Side-chain changes in an antibody Fv against NinB protein

Target, NinB protein: MSKKEKPNIVVRKTPRGLQPVSGFDAEMLLAAPIGTEFNLVSLTRRSRPQLRTYWKALNEVVKATGKWPTSEKLHDALKRACGYVEIRYNLDGSSYIATDSISFEAMNHEEFCTYMDQAMAKLAEAVGYDPLAFLEAA

Starting Fv: VH: QVQLVQSGAEVKKPGASVKVSCKASGYTITSESTNWMRQAPGQGLEWMGWILKKYGKTKYADKFQGRVTFTLDTSISTAYMELSRLRSDDTAVYYCARYDTLKLYFRYWGQGTLVTVSS VL: DVVMTQSPLSLPVTLGQPASISCRSSQSLLAFNGFTNLHWYLQKPGQSPQLLIYKVSNRFSGVPDRFSGSGSGTDFTLKISRVEAEDVGVYYCMQVLLMTSTFGQGTKLEIK

A model of the two together, with the target as the first chain:
């Protein structure tokens, strides 16, 4: 899936160097292989907290249930279930469904909240519990 | 301290309905599913379904579809199971249980409610 | 629907001897992440079920180490290395393939 749909890893320059600003950012850094290189850009806009919460929820559901191979696969399934798809065409005129066309980070707040409400409801029905419940316990 | 406390034993006639309550303490029940099971005398455990109020979702096992209704009253942290058109083979102990969303097992169980359906 | 089949259904055992309970599912319980949501419960006489083993082989807090679980795919086993009087009750395997849960028929363990 497109990496543009995931929130950026956010770090803050401190006297001890670059430090992750949240537990989510720290987890993302620890998951990266040793030797991974990153581009740094000054943050002029913050990633939406709701987008970080969304991906955290997907990751925890995948980890707990194993019903989908990765959170990216679950994300794709949720976009299809919520109708967030694009029709594309092959050279022979046949068509296929694509889900990688829109950066969710570029959505305004209201657009993303509408998607997230739908996605969490569909996911809850598929797994039988609230995907956001364990985030509240933390 | 999470606890699930169920209502007391009931005796019903065939054709009646029963409503069993399950009061949760130590947490809010809106964010996790409440599951219901039953156990007929001398028989094994049977899953009946779940309710998750936050999204307005319920799931009923096929055997009970159309006869069972799950509800929640979040103001008093109480889940309810109502079974209608009772038959003698509905005589059982009914359990509520909380689903641990991290490890996907029933960690907390109510003490059980005996419902006896006698002709 | 996933069907869980336990054997034996009745298990008389001499105190101090081992016991073994089999659970078979009608389809593989292996998840994409390599975990299997197969759990074991004990229901002692007059009590609610209590968790013994979760995710095939993990003992729940407070469960004695004489209890162990193993298996994969469709075949699972609960073992008690030395049966004690307090182990009397009905043992259930349970699977969770999301949206529904299924119990085995139960295995009644009794002391001879």
């Amino acid at each position: 899936m497109s990496k543009k749909e995931k929130p950026n890893i956010v770090v803050r320059k401190t006297p001890r160097g670059l430090q992750p600003v949240s537990g989510f950012d720290a987890e993302m850094l620890l998951a990266a292989p040793i030797g991974t290189e990153f581009n740094l850009v000054s943050l002029t806009r913050r990633s939406r907290p709701q987008l970080r919460t969304y991906w955290k929820a997907l990751n925890e559901v995948v980890k707990a249930t194993g019903k989908w191979p990765t959170s990216e696969k679950l994300h794709d399934a949720l976009k299809r279930a919520c109708g967030y798809v694009e029709i594309r065409y092959n050279l022979d005129g046949s068509s296929y469904i694509a889900t990688d066309s829109i950066s969710f980070e570029a959505m305004n707040h209201e657009e993303f909240c509408t998607y997230m409400d739908q996605a969490m409801a569909k996911l809850a029905e598929a797994v039988g519990y609230d995907p956001l419940a364990f985030l509240e316990a933390a | 301290q999470v606890q699930l406390v169920q209502s007391g034993a009931e005796v019903k006639k065939p054709g009646a309905s029963v409503k069993v309550s399950c009061k949760a303490s130590g947490y809010t029940i809106t964010s996790e599913s409440t599951n219901w099971m039953r156990q007929a005398p001398g028989q094994g455990l049977e899953w009946m379904g779940w309710i998750l109020k936050k999204y307005g979702k319920t799931k009923y096992a096929d055997k009970f579809q159309g006869r069972v209704t799950f509800t929640l009253d979040t103001s008093i942290s109480t889940a309810y199971m109502e079974l209608s058109r009772l038959r003698s083979d509905d005589t059982a102990v009914y359990y509520c249980a909380r689903y641990d969303t991290l490890k996907l097992y029933f960690r907390y169980w109510g003490q059980g409610t005996l419902v006896t359906v006698s002709s | 629907d996933v069907v869980m089949t336990q054997s034996p259904l009745s298990l008389p055992v001499t105190l101090g001897q081992p016991a073994s309970i089999s659970c078979r599912s009608s389809q593989s319980l292996l998840a994409f992440n390599g975990f299997t949501n197969l759990h074991w419960y004990l229901q002692k006489p007059g009590q609610s079920p209590q968790l013994l083993i979760y995710k095939v082989s993990n003992r729940f807090s407070g469960v004695p180490d004489r209890f162990s679980g193993s298996g994969s795919g469709t075949d699972f086993t609960l073992k008690i290395s030395r049966v004690e009087a307090e182990d009397v009750g009905v043992y259930y395997c349970m699977q969770v393939l999301l949206m529904t849960s299924t119990f085995g028929q139960g295995t009644k363990l009794e002391i001879k």

The site spans two stretches of NinB, roughly Glu60 to Pro69 and Met120 to Ala138, each part helix and part loop. The light chain mainly faces the first and the heavy chain the second. Antibody residues carry H: or L: and are numbered sequentially along each chain; residues without a prefix belong to NinB. All structures and outcomes here come from computation, not measurement. Each mutant is compared with the parent, meaning the best design so far.

1. H:Tyr99→Arg/H:Thr101→Arg/H:Leu102→Phe is predicted to bind worse, so the starting Fv remains the parent. In that design, H:Thr101 rests against Tyr129, while H:Tyr99 grazes Tyr129 and H:Leu102 grazes Ala64. The mutant cannot be placed reliably on NinB. Two long, charged arginines may be hard to fit around Tyr129, but the three changes cannot be separated here.

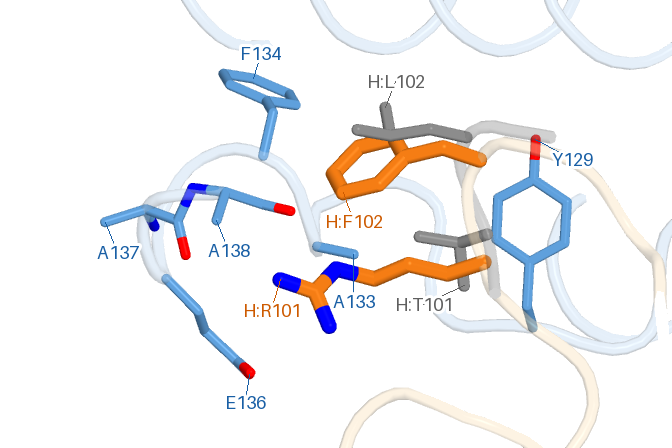
H:Thr101→Arg/H:Leu102→Phe near Tyr129, Phe134 and Glu136, with old side chains gray, new ones orange and target residues blue. These views use one predicted model apiece and draw its polar contacts as dashes; a bond that most other predictions lack is treated as absent in the text.

2. H:Thr101→Lys/L:Phe35→Ser/L:Met99→Ser outperforms the parent in silico and replaces it. H:Lys101 keeps the Tyr129 contact and reaches Ala133 too. Where L:Met99 only brushes Ala126 and Val127, the small serine hydrogen-bonds to the Ala126 backbone and sits against Val127. Neither residue at L:35 makes a lasting contact. Elsewhere, H:Ser33 gains a backbone hydrogen bond with Gly128. The benefit may be shared among the changes.

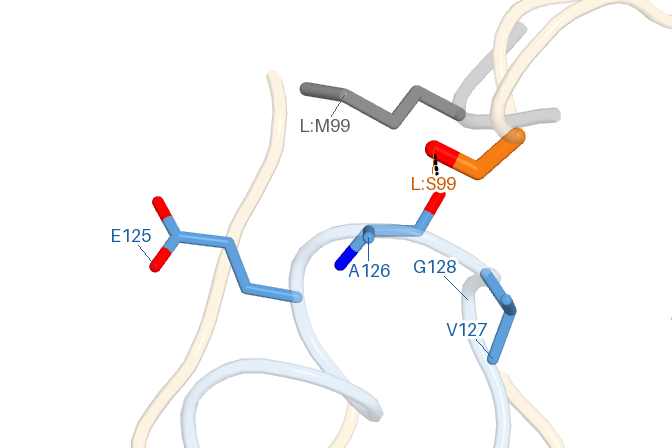
L:Met99→Ser beside Glu125, Ala126, Val127 and Gly128.

3. H:Ser33→Asp/H:Leu52→Ile/H:Tyr55→Thr is far less likely to bind, by the model, and is dropped. The parent's H:Tyr55 covers Met120, Ala121, Ala124 and Pro131 and hydrogen-bonds to Asp130. H:Leu52 touches Ala124 and Tyr129, and H:Ser33 bonds to the Gly128 backbone. The mutant has no dependable structure, but threonine is probably too short to replace the ring, and aspartate may sit poorly against that backbone.

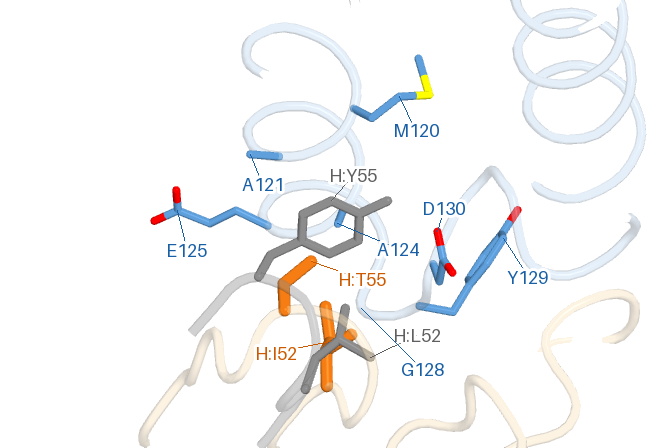
H:Tyr55→Thr/H:Leu52→Ile, overlaid on the parent's pose, near Met120, Ala124, Tyr129 and Asp130.

4. With H:Leu52→Ile/H:Leu104→Asp/L:Leu97→Val, predicted affinity is lower, and the parent stays. H:Ile52 keeps Ala124 and Tyr129 and adds Gly128, so it looks like the mildest change. H:Asp104 loses leucine's hold on Thr65, and the shorter L:Val97 hardly reaches Lys67, which the leucine lies against. Thinner nonpolar contact along this stretch is a plausible cause.

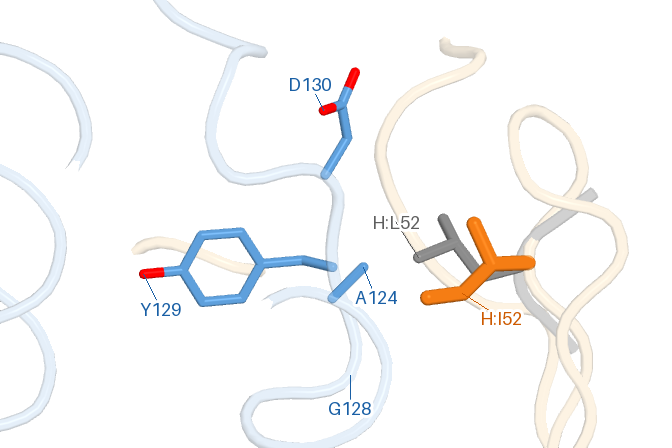
H:Leu52→Ile among Ala124, Gly128, Tyr129 and Asp130.

5. L:Phe32→Ile is predicted to be harmless but no improvement, and is not kept. Isoleucine preserves the backbone hydrogen bond with Gly66 and the contacts with Trp68 and Pro69, while giving up packing against Gly66 and Lys67. A main-chain bond needs no particular side chain, and an aliphatic group seems to serve about as well as the ring.

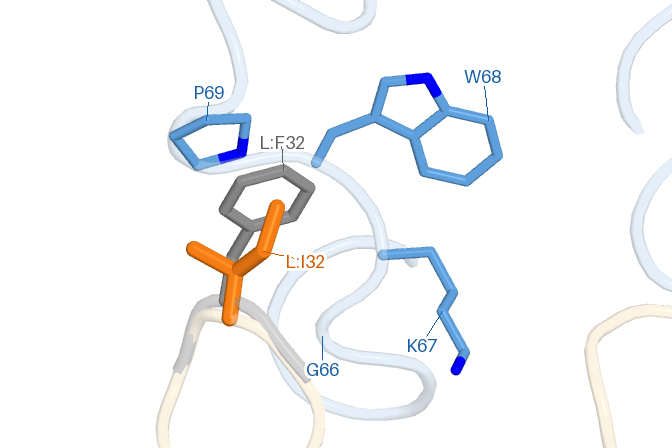
L:Phe32→Ile against Gly66, Lys67, Trp68 and Pro69.

6. H:Leu52→Tyr/L:Leu98→Ala is predicted to be very harmful and is discarded. In the parent, H:Leu52 nestles against Ala124 and Tyr129, and L:Leu98 leans on Lys67. The model finds no convincing arrangement for the mutant. Tyrosine may crowd the first spot while alanine leaves a gap at the second.

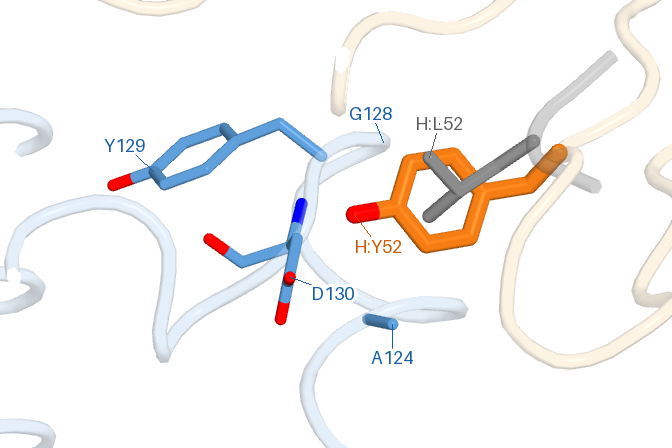
H:Leu52→Tyr with Ala124, Gly128, Tyr129 and Asp130.

7. H:Tyr55→Leu/H:Lys57→Phe underperforms in silico, leaving the parent in place. H:Leu55 has no stable contact, so tyrosine's broad footprint and its hydrogen bond to Asp130 both disappear. H:Phe57 lies along Ala121, Ala124 and Glu125 but cannot form lysine's salt bridge to Glu125. The added nonpolar contact apparently does not repay these losses.

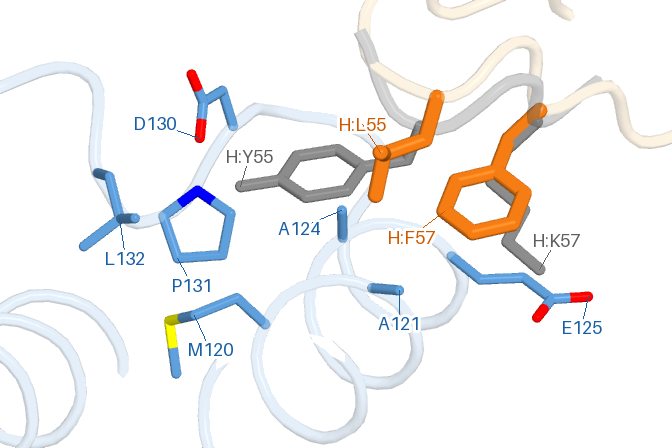
H:Tyr55→Leu/H:Lys57→Phe near Ala121, Ala124, Glu125 and Asp130.

8. Predicted affinity is much lower for H:Lys57→Tyr/L:Ser99→Leu, and neither change is carried forward. Tyrosine removes the charge that pairs with Glu125, and leucine lacks the hydroxyl that serine offers the Ala126 backbone. The new contacts are too uncertain to describe. Since methionine at L:99 also belongs to a less favored design, bulk may be unwelcome there.

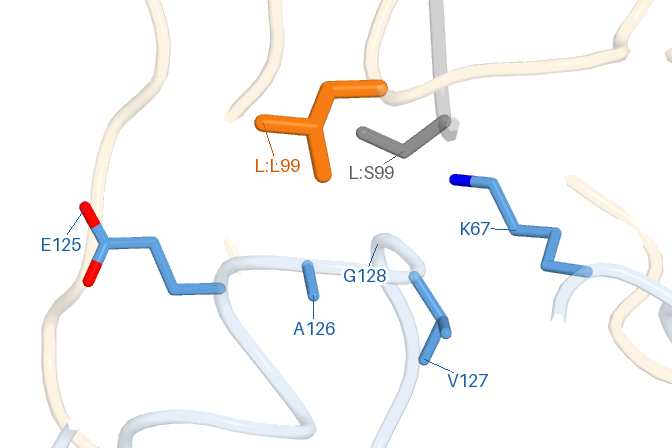
L:Ser99→Leu near Lys67, Ala126 and Val127.

9. H:Ser31→Thr/H:Ser33→Ala is predicted to bind far better and becomes the parent. H:Thr31 keeps the hydrogen bond to Glu136 but not the backbone bond with Asp130, and H:Ala33 trades serine's bonds to Gly128 for a faint touch. H:Leu104 gains Ala64 and Tyr129, while H:Lys101 loses Tyr129 and Ala133, and H:Glu32 ends up near the like-charged Glu136. These contacts do not explain so large a gain.

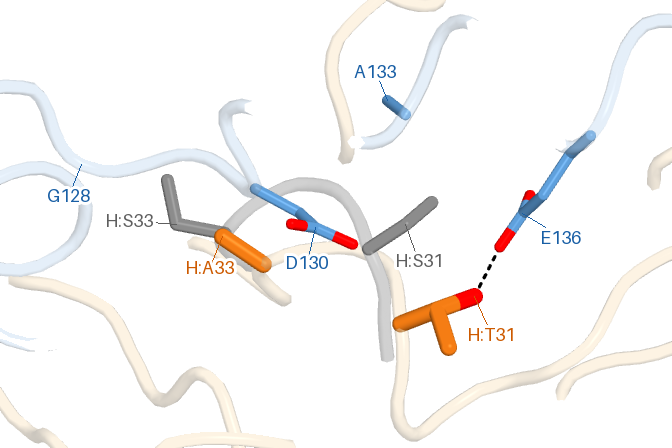
H:Ser31→Thr/H:Ser33→Ala beside Gly128, Asp130, Ala133 and Glu136.

10. H:Glu32→Asn/H:Trp50→Tyr is less likely to bind, by the model, and is set aside. Asparagine removes the negative charge next to Glu136 but scarcely contacts it. H:Tyr50 still lies on Gly128, and L:Lys55 loses a hydrogen bond to the Ala64 backbone. Glycine leaves the main chain exposed, and tryptophan's larger face may cover it better, though that change is not tested alone.

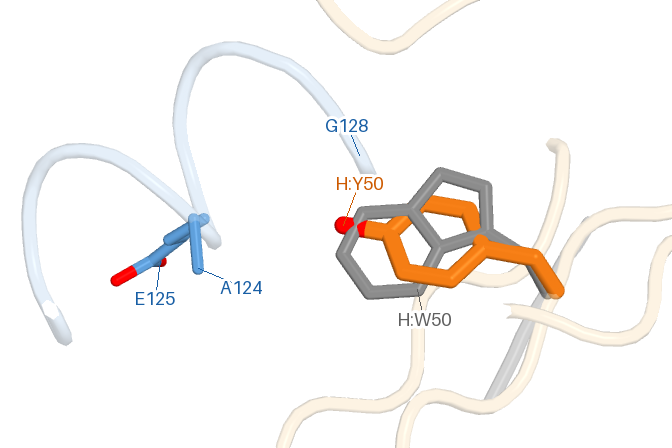
H:Trp50→Tyr next to Ala124, Glu125 and Gly128.

11. H:Glu32→Phe is predicted to be helpful, giving a new parent. A carboxylate close to Glu136 gives way to a neutral ring that rests against it, probably relieving repulsion while adding contact. Nearby, H:Thr31 closes on Glu136, H:Lys101 regains Ala133, and H:Arg98 hydrogen-bonds to the Ala138 backbone. The gain comes despite lost bonds from L:Asn33 and L:Lys55 to the backbones of Lys63 and Ala64, respectively.

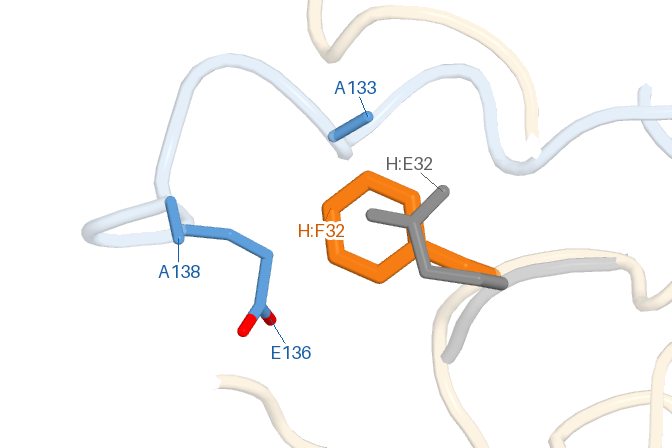
H:Glu32→Phe with Ala133, Glu136 and Ala138.

12. H:Leu102→Phe leaves predicted affinity about the same, so leucine stays. Either side chain sits against Phe134, and the ring finds no new partner; elsewhere, L:Leu97 loses contact with Lys67. This result points toward the arginines as the trouble in mutant 1, although the surrounding sequence now differs.

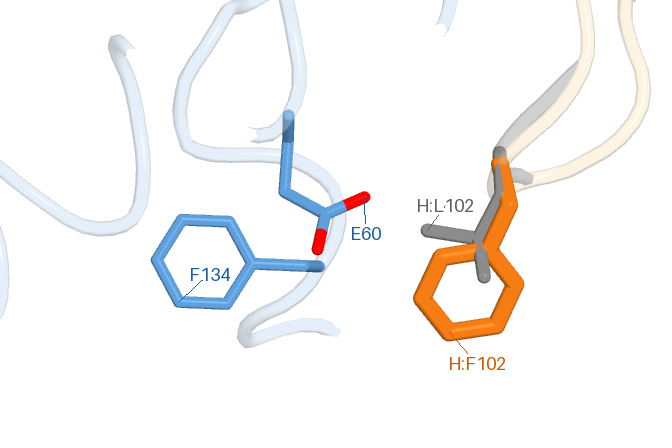
H:Leu102→Phe near Glu60 and Phe134.

13. H:Leu104→Pro/L:Leu98→Ala is predicted to be harmful and is not adopted. H:Leu104 spans both stretches of the site through Ala64, Thr65 and Tyr129, whereas proline only skims Ala64. L:Leu98 fits against Lys67 and Trp68, whereas alanine just brushes Lys67 and Ala126. Both changes remove hydrophobic packing, and new contacts from H:Phe32 and H:Leu102 seem not to compensate.

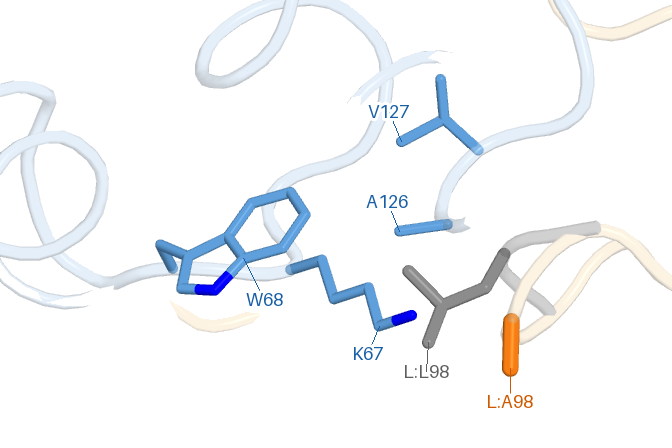
L:Leu98→Ala among Lys67, Trp68, Ala126 and Val127.

14. H:Lys101→Arg/L:Ala31→Leu/L:Asn37→Phe underperforms badly in silico, and the parent stands. H:Lys101 runs along Ala133, Phe134, Glu136 and Ala138, hydrogen-bonding to the Phe134 and Glu136 backbones. Arginine has the same charge but keeps only Ala133. L:Phe37 swaps asparagine's bond to the Ala64 backbone for contact with Thr65, and L:Leu31 reaches Lys67 as well as Gly66. H:Phe32, H:Arg98 and H:Leu102 also lose their partners, suggesting that the grip on NinB's C-terminal end loosens.

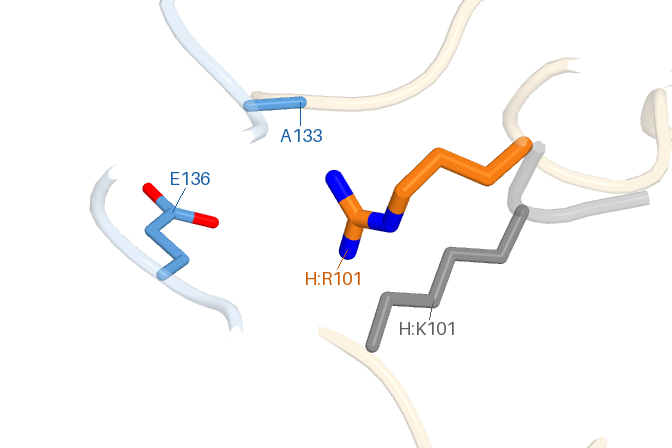
H:Lys101→Arg near Ala133 and Glu136, with the parent overlaid on the mutant's pose.

The best design overall is mutant 11, which is predicted to bind far better than the start and has a confidently modelled interface. It carries H:Ser31→Thr/H:Glu32→Phe/H:Ser33→Ala/H:Thr101→Lys/L:Phe35→Ser/L:Met99→Ser.

Final Fv: VH: QVQLVQSGAEVKKPGASVKVSCKASGYTITTFATNWMRQAPGQGLEWMGWILKKYGKTKYADKFQGRVTFTLDTSISTAYMELSRLRSDDTAVYYCARYDKLKLYFRYWGQGTLVTVSS VL: DVVMTQSPLSLPVTLGQPASISCRSSQSLLAFNGSTNLHWYLQKPGQSPQLLIYKVSNRFSGVPDRFSGSGSGTDFTLKISRVEAEDVGVYYCMQVLLSTSTFGQGTKLEIK

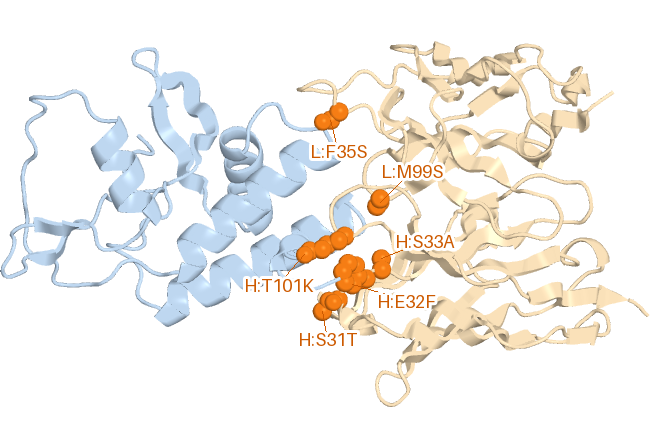
The whole final complex, with NinB pale blue, the Fv pale orange and side chains that differ from the start as orange spheres.

What does NinB want from a binder? Most changes come in groups, so preferences at single positions are largely inferred. From Met120 to Pro131, the predictions favor broad rings at H:Trp50 and H:Tyr55, a medium aliphatic residue at H:52, and lysines at H:54 and H:57 to pair with Asp130 and Glu125. Small side chains suit the spots close to the target backbone, with alanine at H:33 and serine at L:99.

At the C-terminal end, they favor threonine at H:31, phenylalanine at H:32 and lysine at H:101, with either leucine or phenylalanine at H:102. Along Lys63 to Pro69, they favor leucines at H:104, L:97 and L:98, phenylalanine or isoleucine at L:32, and polar groups such as L:Ser35 and L:Asn37 that bond to the backbone.

The predictions argue against an acid next to Glu136, aspartate at H:33 or H:104, arginine at H:101, and extra bulk at H:52 or L:99. They also disfavor shrinking H:Tyr55 or the leucines facing Thr65 and Lys67, and trading the Glu125 salt bridge for an aromatic ring.